The site on bacterial small ribosomal subunit protein uS8 poses a problem of mixed chemistry. Its strands and loops set hydrophobic side chains among lysines and glutamates, so a nanobody must cover greasy patches while accommodating both signs of charge. Every structure and every effect on binding described here is predicted by computation, not measured.

Target: MMVKDPISNFIVKLLNAGKAGKPTVLMSYSKHVAAIAEVLQKEGFLASVERKGKKPAKHLEVVIAFNEQKQSKINGVDRISKPSRRVYEQSKHLHPVMNGLGRLILSTPRGIMTDRTARKERVGGELLFKIW

Starting nanobody: QVQLVESGGGLVQPGGSLRLSCAASGITGIVILMGWYRQAPGKQRELVARSYSNGITDYADSVKGRFTISRDNDKSTVYLQMNSLKPEDTAVYYCNIRMVDTRTNKVEESWGQGTQVTVSS

The two are predicted to dock like this:
Amino acid sequence: MMVKDPISNFIVKLLNAGKAGKPTVLMSYSKHVAAIAEVLQKEGFLASVERKGKKPAKHLEVVIAFNEQKQSKINGVDRISKPSRRVYEQSKHLHPVMNGLGRLILSTPRGIMTDRTARKERVGGELLFKIW
Amino acid sequence: QVQLVESGGGLVQPGGSLRLSCAASGITGIVILMGWYRQAPGKQRELVARSYSNGITDYADSVKGRFTISRDNDKSTVYLQMNSLKPEDTAVYYCNIRMVDTRTNKVEESWGQGTQVTVSS
């Protein structure tokens, strides 16, 4: 299938790996997915993000975060803005995901960030996905 | 505390085979991968093969088609089947494990003491 939505592919792989108890997701490297992964690591959903490369292609190795019961910290994902239908929002209209337990991930002129960061910096952007 | 014990090394003629084993004990986190590295005298330690817990395997180009990594999940043991051995495969072979510590969500790495493989006529 020639689906041109690497963000959807990434977050679905994370969810599925977590449900299967498999800690690692390997992806083709892209700056965009890597930036998203780094934000997810900062927010506690991922344990590590490493760029690994063999010539000529580089890969992104992502390790999911787990709780002490060995359950994935990623419980759900929801793709919002899609290549066929982009979704944008101003910072003042952003709402907490699951009472602040989840995150909305945005692409903004100042980089990839969460809803909390976007509100603090007063920037809006494209709503990429929710994760909880 | 994770401990790794390698076995199965030895002296073998070119073209021969060896099977290395690595038994892990004291696993307290979630295993990301187990694998094998090797180090010849005067050279840097290099990846030979690794097996991710999701089933993906990765091999150095120099061993593809000759070496096979496998795992025994019930006993936390990884194996390296080495066929068609060459003198350049002579090295100390080290077992490696990477895990997520679920308390801290840090990735931790442990190494065995190594087992000598010598390929010589």
């Amino acid at each position: 299938m020639m689906v041109k939505d690497p963000i959807s592919n990434f977050i679905v792989k994370l969810l599925n790996a977590g449900k299967a108890g498999k800690p690692t997701v390997l992806m083709s490297y892209s700056k965009h997915v890597a930036a998203i992964a780094e934000v997810l690591q900062k927010e506690g959903f991922l344990a590590s993000v490493e760029r690994k490369g063999k010539k000529p292609a580089k890969h992104l190795e992502v390790v999911i975060a787990f709780n002490e019961q060995k359950q994935s910290k990623i419980n759900g994902v929801d793709r919002i803005s899609k290549p066929s239908r982009r979704v944008y929002e101003q910072s003042k209209h952003l709402h907490p995901v699951m009472n602040g337990l989840g995150r909305l991930i945005l692409s903004t002129p100042r980089g990839i960030m969460t809803d909390r960061t976007a509100r603090k910096e007063r920037v809006g952007g494209e709503l990429l996905f929710k994760i909880w | 505390q994770v401990q790794l014990v390698e076995s199965g090394g030895g002296l073998v003629q070119p073209g021969g085979s060896l099977r290395l084993s690595c038994a892990a004990s004291g696993i307290t986190g979630i295993v990301i991968l187990m694998g094998w590295y090797r180090q010849a005298p005067g050279k840097q330690r290099e990846l030979v093969a690794r097996s991710y817990s999701n089933g993906i395997t990765d091999y150095a180009d120099s061993v593809k088609g000759r070496f096979t990594i496998s795992r025994d999940n019930d006993k936390s043991t990884v194996y390296l089947q080495m066929n068609s051995l060459k003198p350049e495969d002579t090295a100390v072979y080290y077992c490696n494990i990477r895990m997520v510590d679920t308390r801290t969500n840090k990735v931790e790495e442990s190494w065995g003491q190594g087992t000598q493989v010598t390929v010589s006529s």

Numbering is sequential along each chain, rather than by an antibody scheme. Each step makes one change to the reference, the best binder so far.

## Step 1: V100Y

Q: Binder Val100 in CDR3 grazes target Ala47, Val63 and Ile64. What does V100Y do?

A: The modelled interface deteriorates sharply. No reliable pose emerges, perhaps because the ring needs more room than valine leaves.

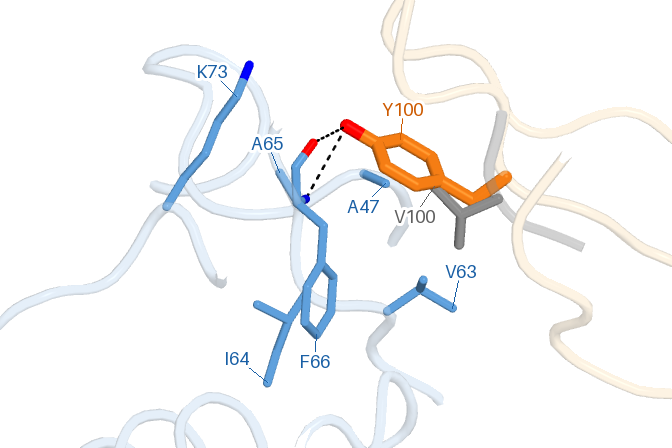
V100Y near target Ala47, Val63 and Ile64, with the old side chain gray, the new one orange and target residues blue. These views use one predicted model apiece and draw its polar contacts as dashes; the description keeps to bonds found in a majority of the models.

## Step 2: Y52N

Q: Binder Tyr52 in CDR2 rests against target Thr24, Leu26 and Glu61, hydrogen-bonding to the glutamate. How does Y52N fare?

A: The modelled interface deteriorates. The pose becomes uncertain; asparagine may be too short to reach the same partners.

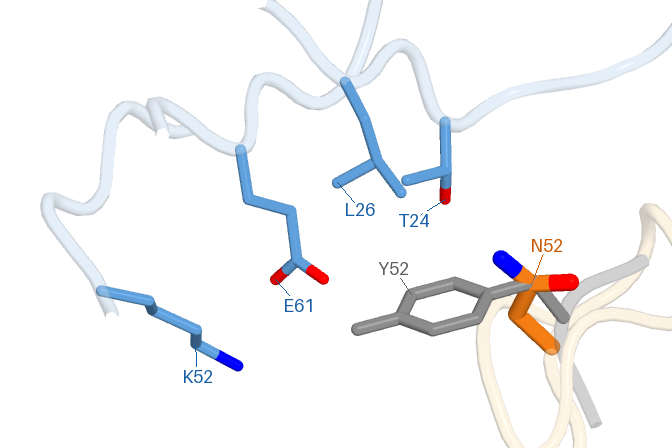
Y52N with target Thr24, Leu26 and Glu61.

## Step 3: Y52W

Q: What if Y52W puts a larger ring against those same target residues?

A: Again the modelled interface deteriorates. Tryptophan keeps touching Thr24 and Glu61 but loses Leu26 and the hydrogen bond, suggesting a poorer fit. Binder Asn54 also loses its hydrogen bond to the target's Thr24 backbone, and binder Arg98 its salt bridge to target Glu50.

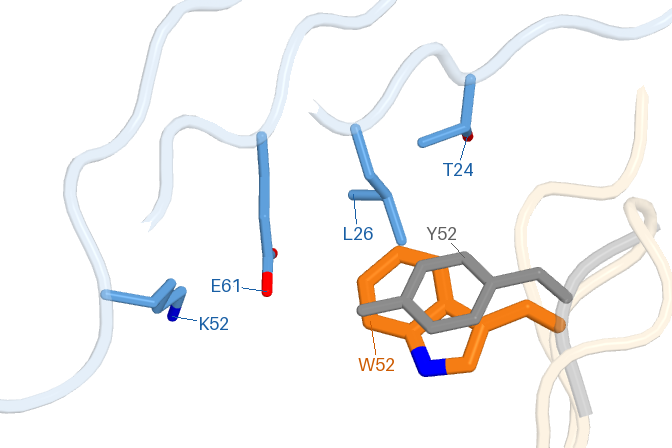
Y52W with target Thr24, Leu26 and Glu61.

## Step 4: S53D

Q: Binder Ser53 in CDR2 brushes target Lys22 and Pro23. What follows from S53D?

A: The modelled interface improves, and S53D joins the reference. Aspartate settles against Pro23, although binder Asn54 loses its bond to the target backbone. Closer packing may help, as may the nearby lysine's charge, though no salt bridge appears.

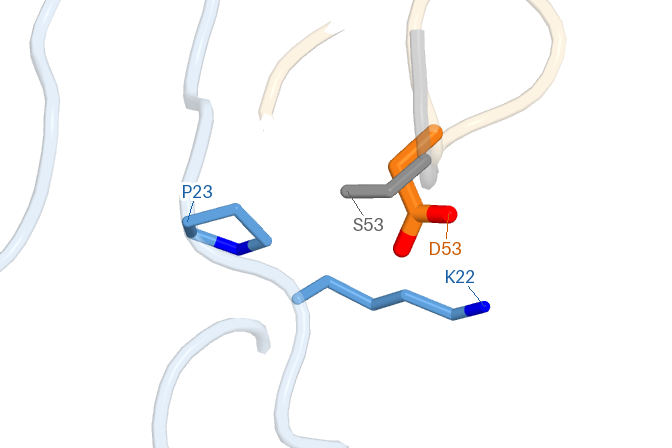
S53D with target Lys22 and Pro23.

## Step 5: D58Y

Q: Binder Asp58 in CDR2 forms a salt bridge with target Lys54. What is the effect of D58Y?

A: The modelled interface holds steady, so the reference stands. Tyrosine leans on target His59, possibly offsetting the lost bridge.

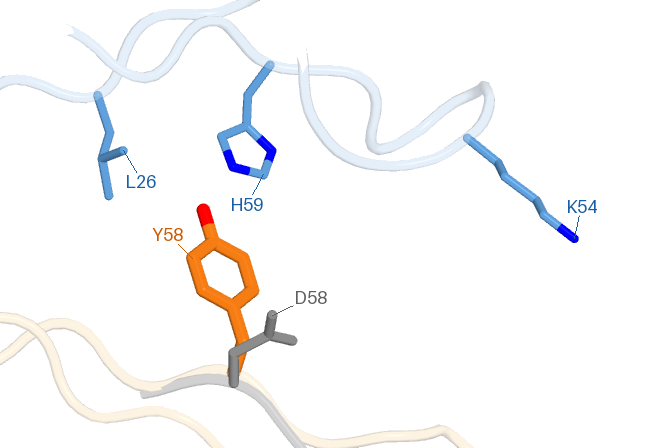
D58Y with target Lys54 and His59.

## Step 6: T102D

Q: Binder Thr102 in CDR3 skims target Phe66, Asn67, Glu68 and Lys70. How is T102D received?

A: There is a steep deterioration in the modelled interface. No dependable pose is found; repulsion from Glu68 is one possible cause.

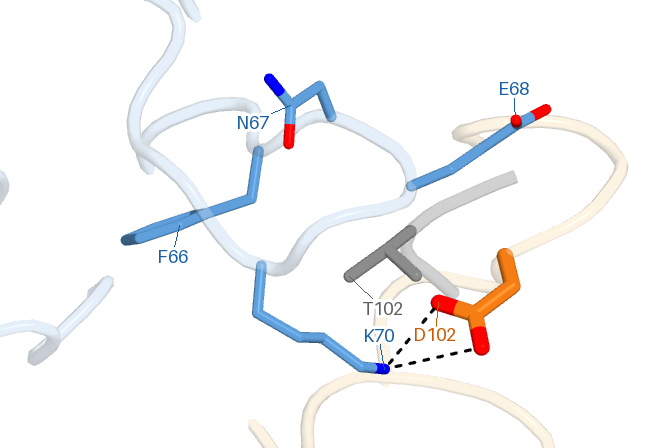
T102D with target Phe66, Asn67, Glu68 and Lys70.

## Step 7: D58T

Q: What happens when D58T replaces the binder aspartate paired with target Lys54?

A: The modelled interface is essentially unchanged, and Asp58 stays. Threonine makes no lasting contact, so the bridge seems dispensable even without a replacement.

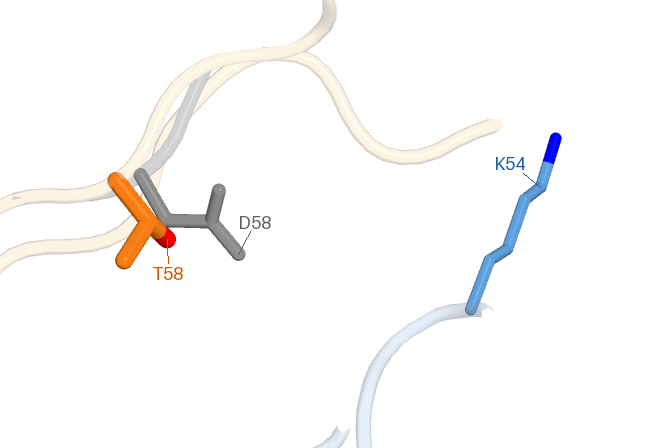
D58T with target Lys54.

## Step 8: I30K

Q: Binder Ile30 in CDR1 nestles against target Pro23, Phe66 and Lys70. Where does I30K lead?

A: The modelled interface comes out about level, and the change is not kept. The binder adopts a different pose with its new lysine out of steady contact, so this says little about whether lysine suits the original patch.

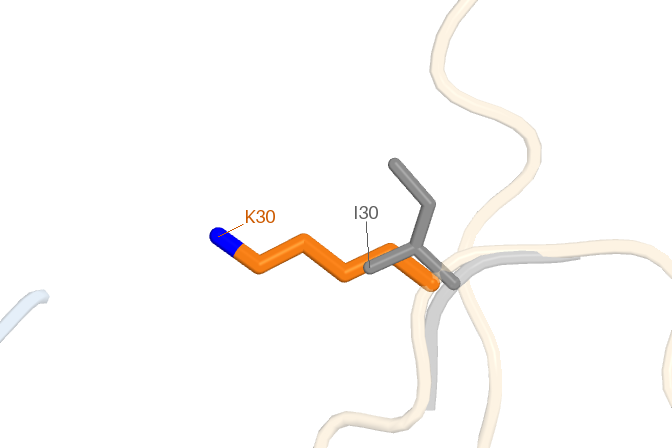
I30K with the old binder laid onto the new pose and no target residue close enough to draw.

## Step 9: D53G

Q: Binder Asp53 lies against target Pro23. What does D53G do?

A: The modelled interface deteriorates greatly. Glycine loses that contact and may also loosen CDR2.

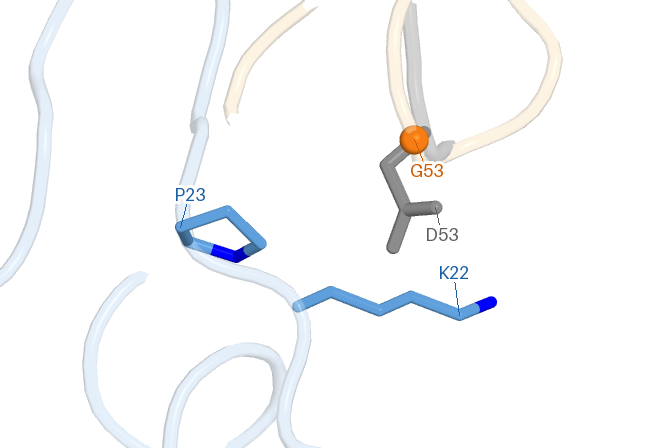
D53G with target Lys22 and Pro23.

## Step 10: V107L

Q: Binder Val107 in CDR3 just reaches target Ser48. How does V107L compare?

A: It leaves the modelled interface much as it was, and valine stays. Leucine meets target Ala47 and Ser48, but this extra packing apparently adds little.

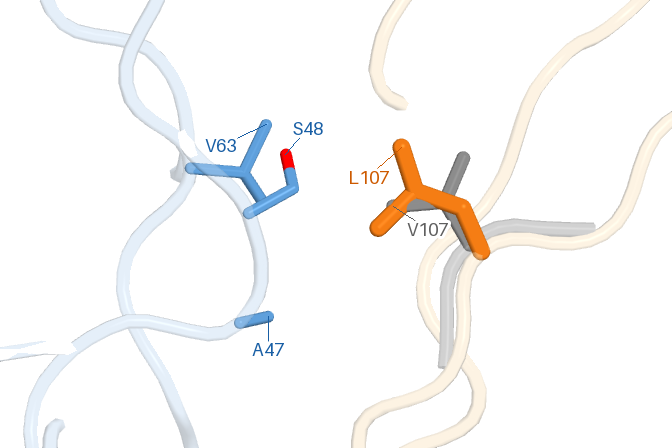
V107L with target Ala47, Ser48 and Val63.

## Step 11: I32V

Q: Binder Ile32 in CDR1 sits against target Val63. What comes of I32V?

A: The modelled interface deteriorates. Valine still meets Val63 and adds target Ser48, so the contacts do not explain the loss.

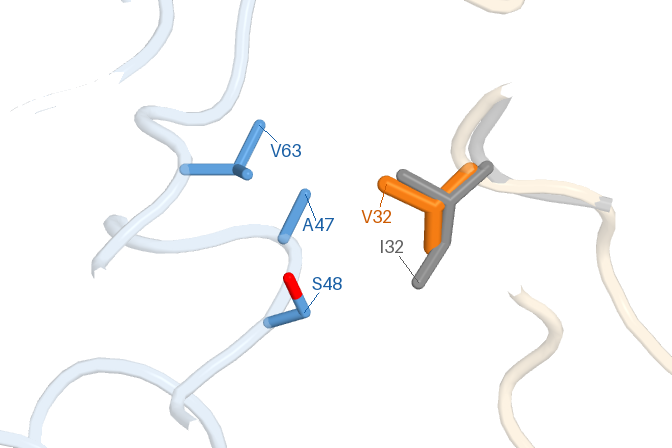
I32V with target Ser48 and Val63, the old binder laid onto the new pose.

## Step 12: I30N

Q: How does I30N fare where binder Ile30 meets target Pro23, Phe66 and Lys70?

A: The modelled interface deteriorates severely. No trustworthy pose remains. A small polar amide probably suits this largely hydrophobic patch poorly, while the earlier lysine variant found another pose.

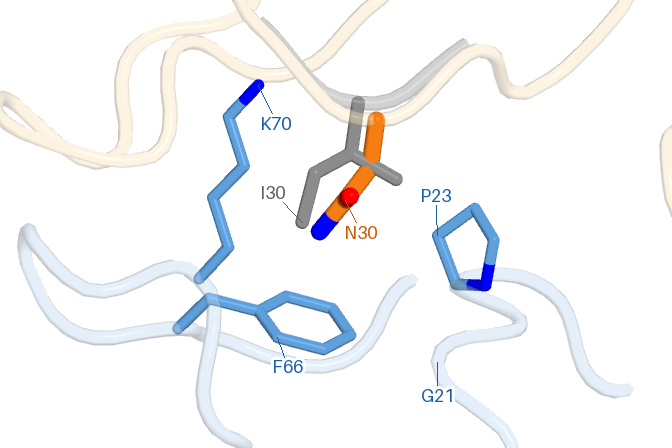
I30N laid onto the earlier design's pose, with target Pro23, Phe66 and Lys70.

## Step 13: N105G

Q: Binder Asn105 in CDR3 touches target Ala65 and hydrogen-bonds to the Phe66 backbone. What does N105G bring?

A: It brings a large deterioration in the modelled interface. Glycine only grazes target Ala47, and binder Arg103 loses contact with target Glu68. The hydrogen bond may have anchored the loop.

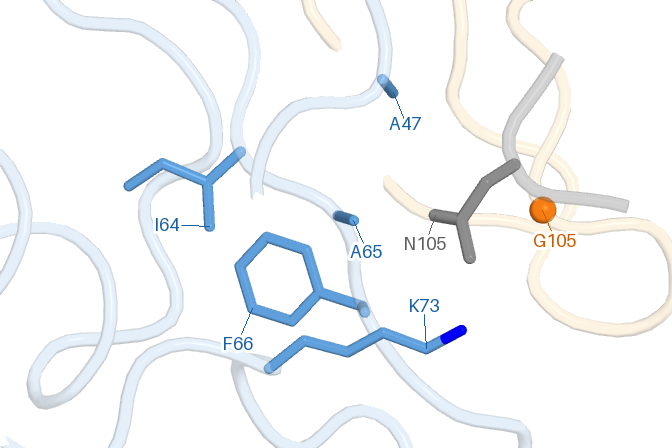
N105G with target Ala47, Ala65 and Phe66.

## Step 14: Y52K

Q: What if Y52K replaces the binder tyrosine beside target Thr24, Leu26 and Glu61?

A: The modelled interface scarcely changes, and tyrosine stays. Lysine makes no persistent contact, and binder Ile56 leaves target Leu26. Binder Arg50 no longer sits near target Lys52, and relief of that repulsion may compensate. The ring therefore seems not to be indispensable.

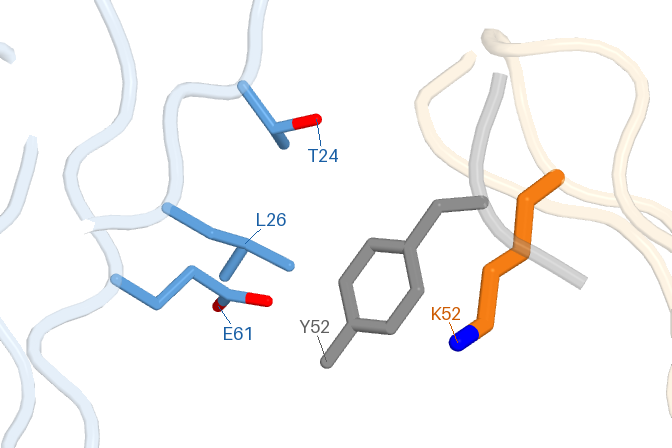
Y52K with target Thr24, Leu26 and Glu61.

## Step 15: N105Y

Q: Binder Asn105 contacts target Ala65 and bonds to the Phe66 backbone. What follows from N105Y?

A: The modelled interface deteriorates heavily. Tyrosine spreads over target Ala65, Phe66, Asn67 and Lys73, and binder Thr102 now presses against Asn67. As with glycine, the hydrogen bond is gone, and broader packing seems no substitute.

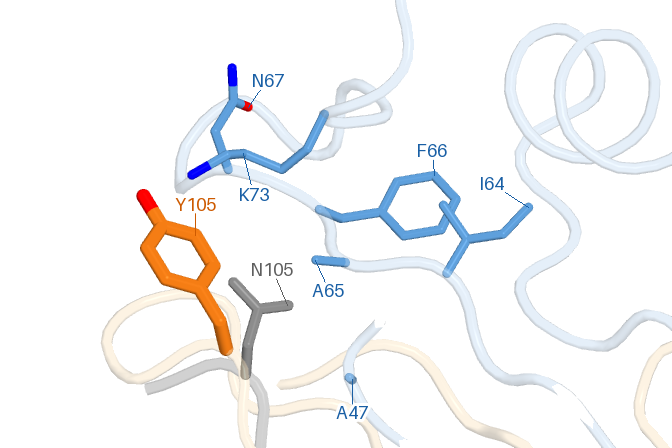
N105Y with target Ala65, Phe66, Asn67 and Lys73.

## Step 16: L33D

Q: Binder Leu33 in CDR1 makes no consistent contact with the target. What does L33D do?

A: The modelled interface improves greatly, and L33D enters the reference. Aspartate lies near the like-charged target Glu61, and binder Arg98 loses its bridge to target Glu50, so the contacts do not explain the gain. Asp33 might instead help position the binder's own Arg50 or Arg98.

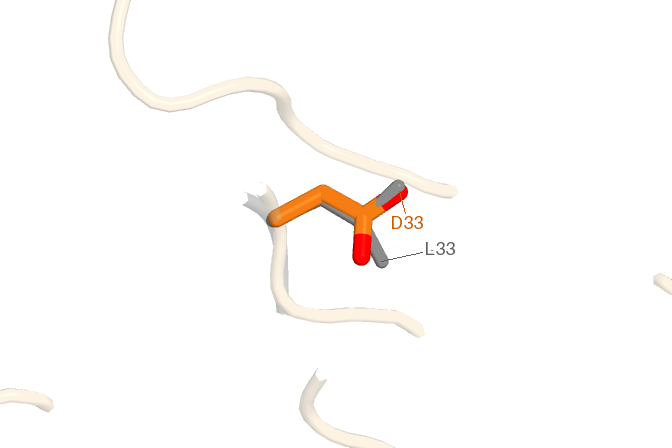
L33D, with no target residue close enough to draw.

## Step 17: Y52W

Q: Binder Tyr52 still touches target Thr24 and Leu26 and bonds to Glu61. How does Y52W fare alongside Asp33 and Asp53?

A: The modelled interface deteriorates sharply. Tryptophan touches the same residues without the hydrogen bond. Binder Ile32 gains target Pro23 and binder Val107 gains target Val63, while binder Ile56 loses target Leu26. The bulkier ring may shift the surrounding fit.

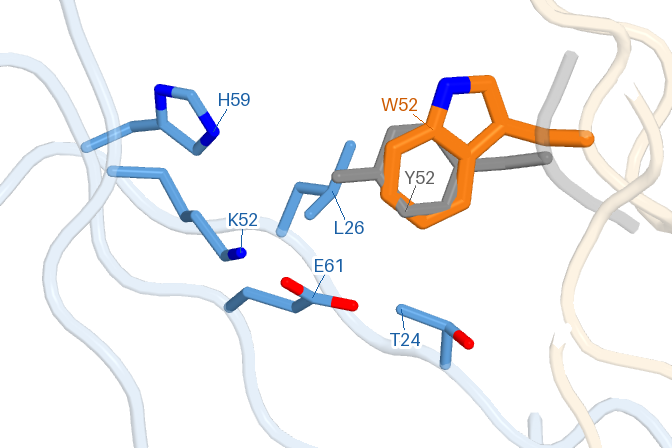
Y52W with target Thr24, Leu26 and Glu61.

## The resulting design

The best design carries S53D and L33D. Its modelled interface is greatly improved over the start and is predicted with confidence.

Final nanobody: QVQLVESGGGLVQPGGSLRLSCAASGITGIVIDMGWYRQAPGKQRELVARSYDNGITDYADSVKGRFTISRDNDKSTVYLQMNSLKPEDTAVYYCNIRMVDTRTNKVEESWGQGTQVTVSS

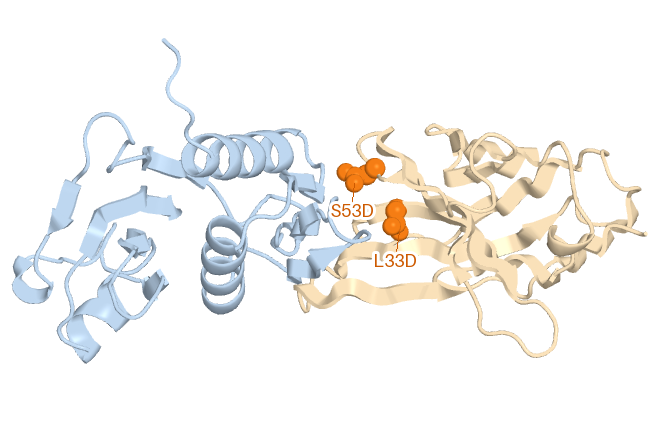
The final complex, with the target pale blue, the binder pale orange and the changed side chains as orange spheres.

## What this target wants

The predictions favor hydrophobic contacts supported by well-placed hydrogen bonds. Binder Ile30 covers target Pro23 and Phe66, binder Ile32 meets target Val63, and binder Asn105 bonds to the target's Phe66 backbone. Binder Tyr52 lies against target Thr24 and Leu26 and bonds to target Glu61, although lysine does about as well in the one setting tried. Binder Arg98 pairs with target Glu61, but no change tests its value.

Aspartate is favored at binder positions 33 and 53, though neither shows an attractive target contact in the final model. Binder position 58 is tolerant, and target Lys54 ends up paired with the binder's framework Asp61 instead.

In the binder, the predictions argue against asparagine at 30, valine at 32, asparagine or tryptophan at 52, glycine at 53, tyrosine at 100, aspartate at 102, and glycine or tyrosine at 105. They favor a precise fit over simply adding contact.